Refining a minibinder against a bleomycin resistance protein

The starting design is a 71-residue minibinder that lays two helices across the strands and loops of a bleomycin resistance protein from Balneolaceae. Every structure here is a prediction, and every binding outcome is inferred from those structures rather than measured.

Target sequence: MISFKMAGPVLASLNILDSVQFYEDKLGFRRTFCDEGYGIVVRNGIPIHFWHCDDKIFPENTSCYIYLNKGVDELFEEYEPHGVIHPNSTLEDHPWGMREFAILDNFGNLIRFGQNL

Starting binder sequence: MERLTEEERIRYRMAVMDSRAQVEAFERLLASFQSSPDSGSPRVQRLIRQARRAIRLYEQVAAEYERALAQ

In silico complex, binder last:
């Protein structure tokens, strides 16, 4: 029996290959599974999953939070030149005790990255 | 049997909260589709079916994280 121990977000995709490619090209993930109905990419042991849908309303209403042990500043610096940072977001400290920024992917899923202060 | 570290437990708790919030968001979308004047159209019926499948998926994801936290 195959048993995965890692927790990972599940996001919506209009085209699984396009999502996987975007995450590989822009976000530093690598695919571990990709067909027309489902996709999985992994970076540093954290998987992201994609399910296939027929309307952008689903990814545009999908978000997730990825918790980092460390390196949120370095990650922001990596992503900023790729033009993926959410237009209303910057890397900053928040009252809930996290240093965070957000990105939008190619289909409009919102991904927030945060590290404890 | 591997034990979750404290960092993994935090990530799993956040994953449960995210998955539950996603269920709620898609339940609101589903209700919106069902109350639409166009709800009988083939297009809106497909959206209804996809929303229901997505809700089940996120419910399963939440349950998997919850089982992991219970160990």
């Amino acid at each position: 029996m195959i048993s995965f121990k890692m927790a990972g977000p599940v996001l919506a995709s209009l085209n699984i290959l396009d999502s996987v490619q975007f995450y590989e090209d822009k976000l530093g993930f690598r695919r571990t599974f990709c067909d027309e109905g489902y996709g999985i990419v992994v970076r540093n042991g954290i998987p992201i999953h994609f399910w296939h849908c027929d309307d952008k309303i689903f990814p545009e209403n999908t978000s997730c939070y990825i918790y980092l042990n460390k390196g949120v500043d370095e990650l922001f610096e990596e992503y900023e030149p790729h033009g993926v940072i959410h237009p209303n977001s910057t890397l900053e400290d928040h009252p809930w005790g996290m240093r965070e920024f957000a990105i939008l992917d190619n289909f409009g899923n919102l991904i927030r990255f945060g590290q404890n202060l | 049997m591997e034990r979750l570290t404290e960092e993994e437990r935090i990530r799993y708790r956040m994953a449960v909260m995210d998955s539950r919030a996603q269920v709620e968001a898609f339940e609101r979308l589903l209700a919106s589709f069902q109350s639409s004047p166009d709800s009988g159209s083939p297009r809106v019926q497909r959206l209804i079916r996809q929303a229901r499948r997505a809700i089940r998926l996120y419910e399963q994801v939440a349950a998997e994280y919850e089982r992991a936290l219970a160990q």

On the binder's first helix, Ile10, Arg11 and Met14 gather around target Tyr67. Binder Asp18 and Gln22 form hydrogen bonds with the target backbone, and binder Phe26, Leu29 and Phe33 cover a short target helix bearing Ile57, Phe58 and Asn61. The second helix runs back past target Asp55, Asp54, Trp51 and Val10 to the loop holding target Ala7.

Each design below makes one binder mutation in the running best, initially the starting design, and is compared with it.

1. Glu7→Leu, early in the first helix, leaves predicted binding essentially unchanged. The glutamate only grazes target Asn69, whereas leucine rests against both that residue and target Tyr67. The added contact brings no clear benefit, so the mutation is not kept.

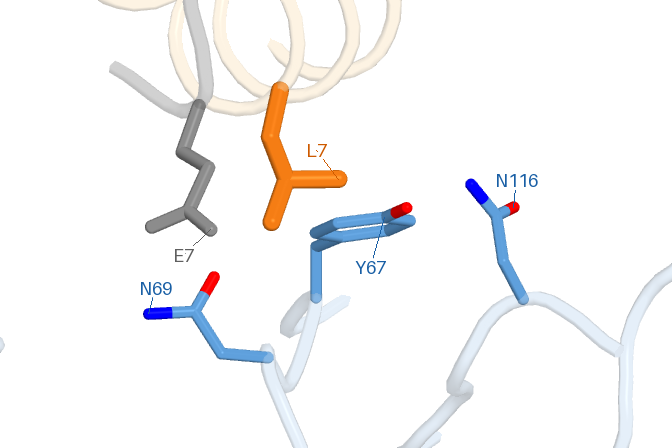
Glu7→Leu near target Tyr67 and Asn69, with the old side chain in gray, the new one in orange and target residues in blue. These views use one predicted model apiece and draw its polar contacts as dashes; the text counts only contacts that most of the models share.

2. Gln50→Asn, in the second helix, is predicted to weaken binding greatly. Glutamine lies against target Cys53, Asp54 and Phe58, and hydrogen-bonds to both the backbone and side chain of that aspartate. With asparagine, the binder cannot be placed reliably. An amide one carbon shorter may fail to reach these partners, and Gln50 stays.

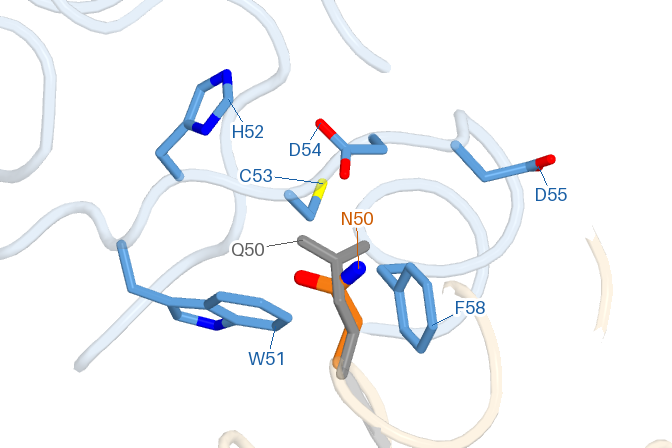
Gln50→Asn beside target Cys53, Asp54 and Phe58.

3. Gln22→Asn, in the first helix, has a negative predicted effect. Glutamine hydrogen-bonds to the backbone of target Asn61 and Ser63 and touches target Thr62. Asparagine keeps only the bond to Ser63, probably for lack of reach. A new contact between binder Asp18 and target Cys64 does not compensate, and the mutation is dropped.

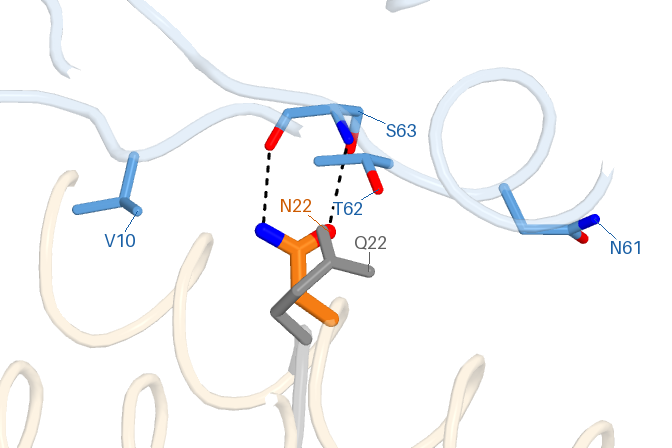
Gln22→Asn with target Asn61, Thr62 and Ser63.

4. With Ala15→Gln in the first helix, the modelled interaction is about as strong as before. Alanine has no consistent partner, and glutamine merely brushes target Gly8 and Pro9, while binder Arg11 loses its packing against target Tyr67. The running best keeps alanine.

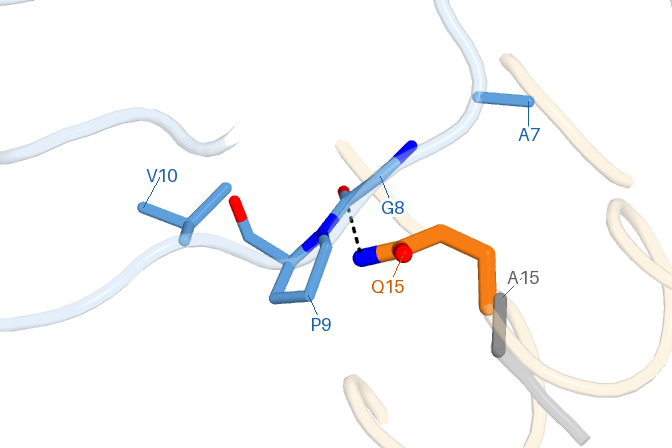
Ala15→Gln near target Gly8 and Pro9.

5. Arg11→Gln, also in the first helix, makes little difference to predicted binding. Arginine lies across target Ile46 and Tyr67. Glutamine retains only the tyrosine, which binder Ile10 no longer touches. These particular contacts seem dispensable, but nothing is gained, so Arg11 remains.

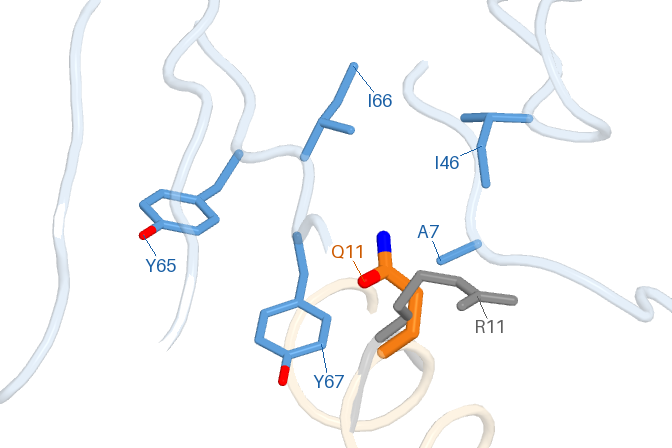
Arg11→Gln alongside target Ile46 and Tyr67.

6. Ala54→Val, in the second helix, is predicted to diminish binding sharply. Alanine's methyl group sits against target Trp51, and the valine design yields no trustworthy model of the complex. There is probably no room for a branched side chain against this ring, and valine also suits a helix less well. Alanine is retained.

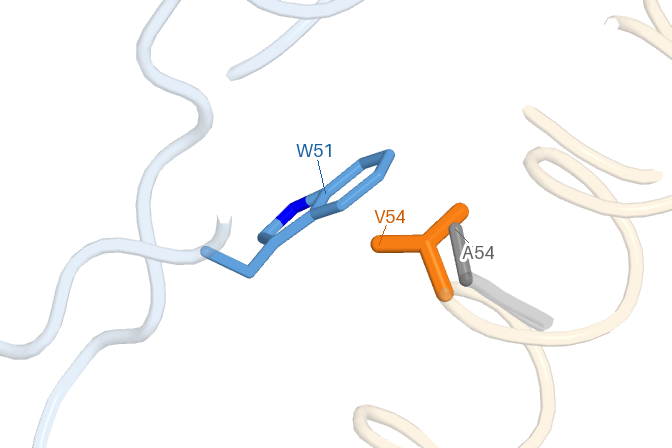
Ala54→Val next to target Trp51.

7. For Gln22→Tyr, the predicted effect is strongly negative. The binder no longer settles into a dependable position. A bulky ring is unlikely to reproduce the amide's bonds to the backbone of target Asn61 and Ser63. Together with the asparagine result, this suggests that both length and chemistry matter here, and Gln22 stays.

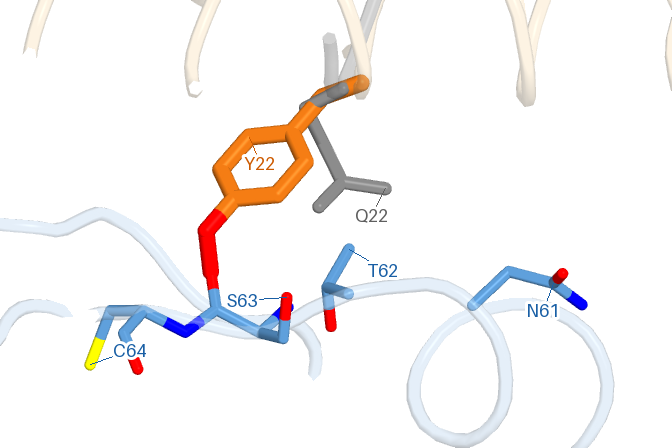
Gln22→Tyr by target Asn61, Thr62, Ser63 and Cys64.

8. Met14→Ile, in the first helix, is predicted to strengthen binding. Both side chains lie against target Tyr65 and Tyr67, and binder Asp18 gains a contact with target Cys64. The partners at position 14 are the same, so the benefit may come from a stiffer hydrophobic side chain fitting the two rings more snugly. This design becomes the running best.

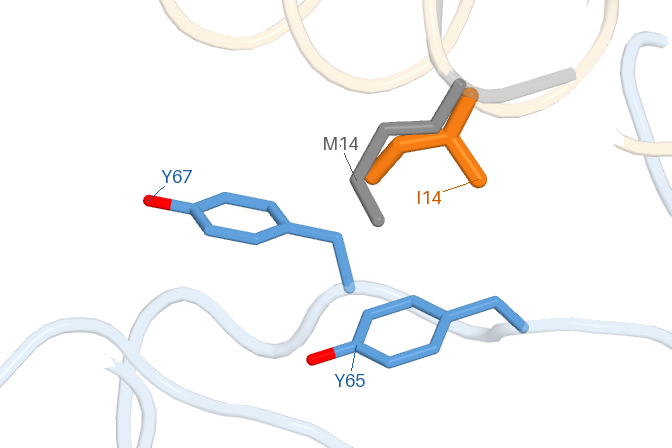
Met14→Ile with target Tyr65 and Tyr67.

9. With Met17→Arg, one turn further along, predicted binding is improved. Methionine makes no lasting contact, and arginine only skims target Tyr65, while the binder's own Tyr65 loses a hydrogen bond to the backbone of target Gly8. The contacts do not explain the gain. Arg17 joins Ile14 in the running best.

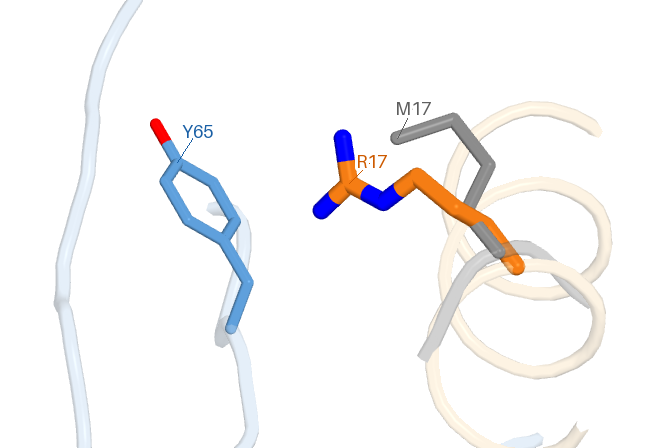
Met17→Arg near target Tyr65.

10. Tyr58→Gln, in the second helix, makes the modelled interaction weaker. Tyrosine leans on target Val10 and hydrogen-bonds to its backbone and to target Trp51. Glutamine keeps just the backbone bond, and contacts elsewhere are both gained and lost. The ring and its link to the tryptophan probably help seat this helix, and Tyr58 is kept.

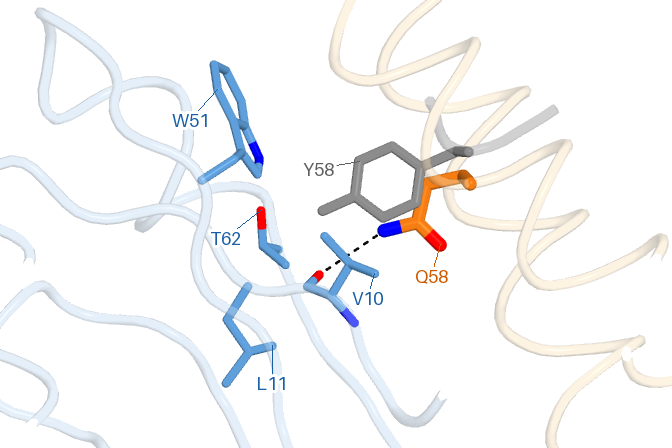
Tyr58→Gln beside target Val10 and Trp51.

11. Leu29→Ala, late in the first helix, greatly reduces predicted binding. Leucine covers target Ile57 and Asn61, and with alanine no reliable bound arrangement emerges. A methyl group is presumably too small to bury this face of the target helix. The mutation is discarded.

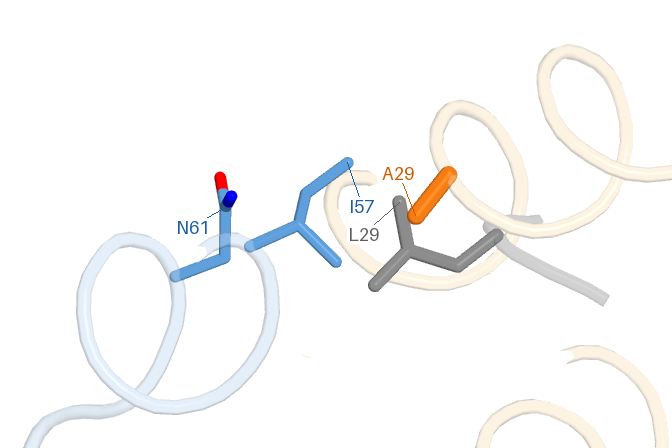
Leu29→Ala with target Ile57 and Asn61.

12. Tyr12→Val, in the first helix, has a neutral predicted effect. Valine still touches target Ala7 but gives up tyrosine's hydrogen bond to the backbone of target Lys5. Binder Ile14 also loses contact with target Tyr67. New contacts from binder Leu4, Glu7 and Ala15 may offset these losses. Tyr12 remains.

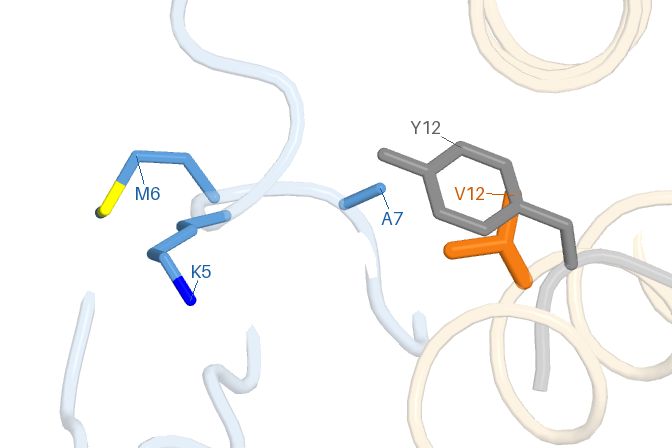
Tyr12→Val along target Lys5, Met6 and Ala7.

13. After Val61→Leu in the second helix, predicted binding is much the same. Either side chain meets target Val10, and the larger one finds no additional partner. Valine appears sufficient for this hydrophobic contact and is retained.

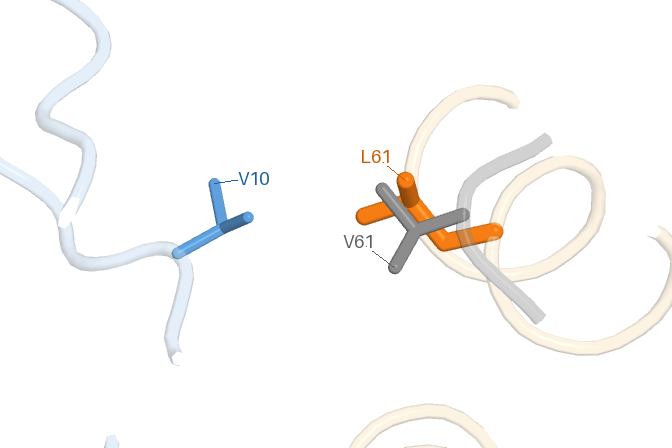
Val61→Leu next to target Val10.

14. Glu7→Thr is predicted neither to boost nor to diminish binding appreciably. Threonine keeps the contact with target Asn69, adds a hydrogen bond to it and reaches target Tyr67. At the edge of an interface, such a bond may simply replace one with water. The running best is unaltered.

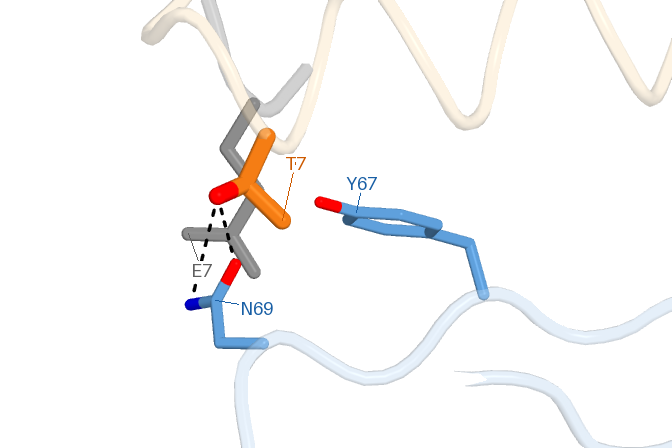
Glu7→Thr by target Tyr67 and Asn69.

15. Tyr65→Leu, near the end of the binder's second helix, leaves the modelled interaction at a similar strength. Leucine rests on target Ala7 as tyrosine does, suggesting that this small nonpolar contact needs no aromatic ring. The mutation is not carried forward.

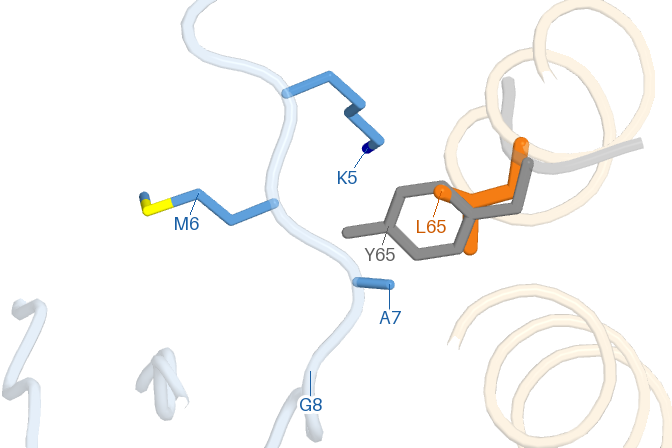
Binder Tyr65→Leu near target Ala7 and Gly8.

16. Glu7→Gln produces no clear change in predicted binding. The uncharged amide touches target Asn69 as glutamate does, and a salt bridge appears elsewhere between binder Arg46 and target Asp54. As with leucine and threonine, removing the charge seems to matter little. Glu7 stays.

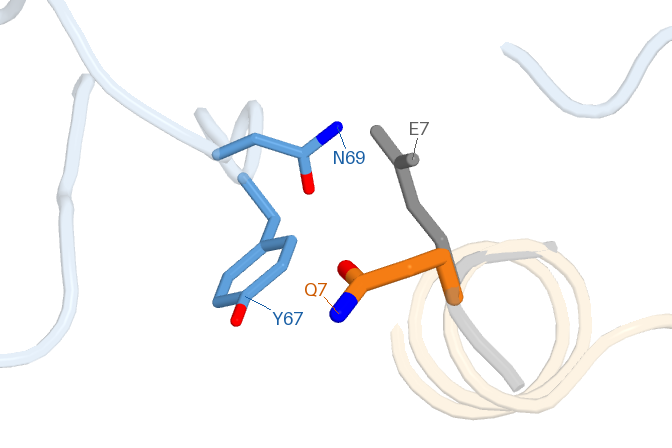
Glu7→Gln with target Tyr67 and Asn69.

17. With Asp18→Leu in the first helix, the modelled interaction gets much weaker. Aspartate sits against target Cys64 and hydrogen-bonds to the backbone of target Tyr65, a residue that leucine scarcely reaches. Binder Glu7, Ile10 and Arg11 also lose contacts, although new hydrogen bonds form to target Asn69 and Ala7. The likely cause is that a nonpolar side chain cannot bond to this strand's backbone. Aspartate is kept.

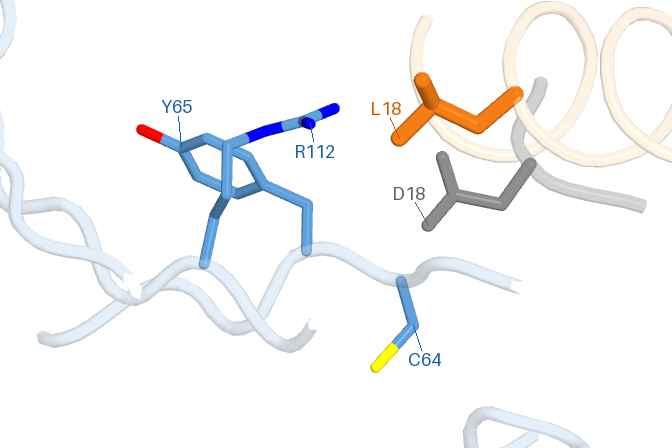
Asp18→Leu beside target Cys64, Tyr65 and Arg112.

18. Phe26→Leu, in the first helix, leaves predicted binding about level. Phenylalanine spans target Trp51, Phe58 and Asn61, while leucine meets only Phe58. Compensation may come from new contacts of binder Gln22, Leu29 and Arg46 with target Thr62, Phe58 and Asp54, respectively. Phe26 remains.

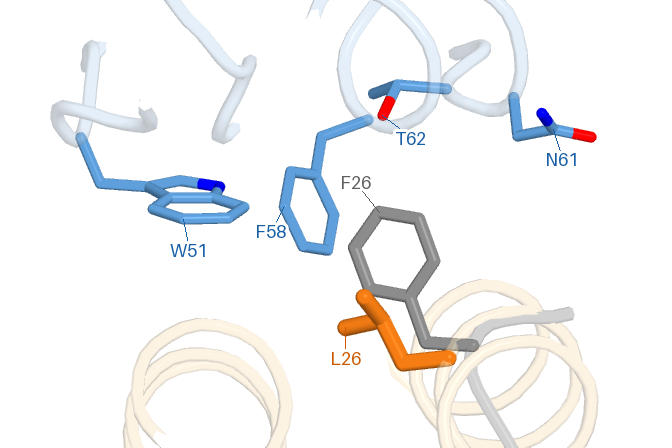
Phe26→Leu among target Trp51, Phe58 and Asn61.

The best design overall carries Met14→Ile and Met17→Arg. It is predicted to bind far better than the starting design, and its interface is modelled with confidence.

Final binder sequence: MERLTEEERIRYRIAVRDSRAQVEAFERLLASFQSSPDSGSPRVQRLIRQARRAIRLYEQVAAEYERALAQ

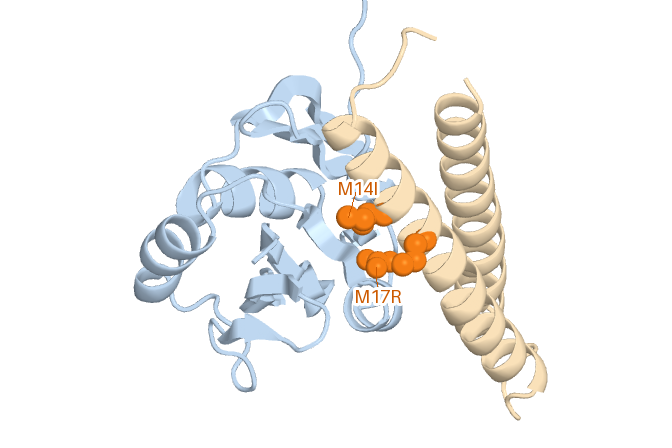
The whole final complex, with the target in pale blue, the binder in pale orange, and binder Ile14 and Arg17 as orange spheres.

Against this target, the predictions favor polar side chains that reach its backbone: binder Asp18 for target Tyr65, binder Gln22 for target Asn61 and Ser63, and binder Gln50 for target Asp54. Around these, they favor closely fitted packing. That means leucine at binder position 29 over target Ile57, a small alanine at position 54 against target Trp51, tyrosine at position 58 linking target Val10 and Trp51, and isoleucine at position 14 on target Tyr65 and Tyr67. Arginine is preferred to methionine at binder position 17, for unclear reasons.

Binder positions 7, 11, 12, 15, 26, 61 and 65 tolerate the mutations tried, and extra contacts there bring no clear predicted gain. The changes the predictions warn against are shortening the binder's Gln22 or Gln50, putting a bulky ring at position 22, making position 18 hydrophobic, trimming Leu29 or Tyr58, and enlarging Ala54.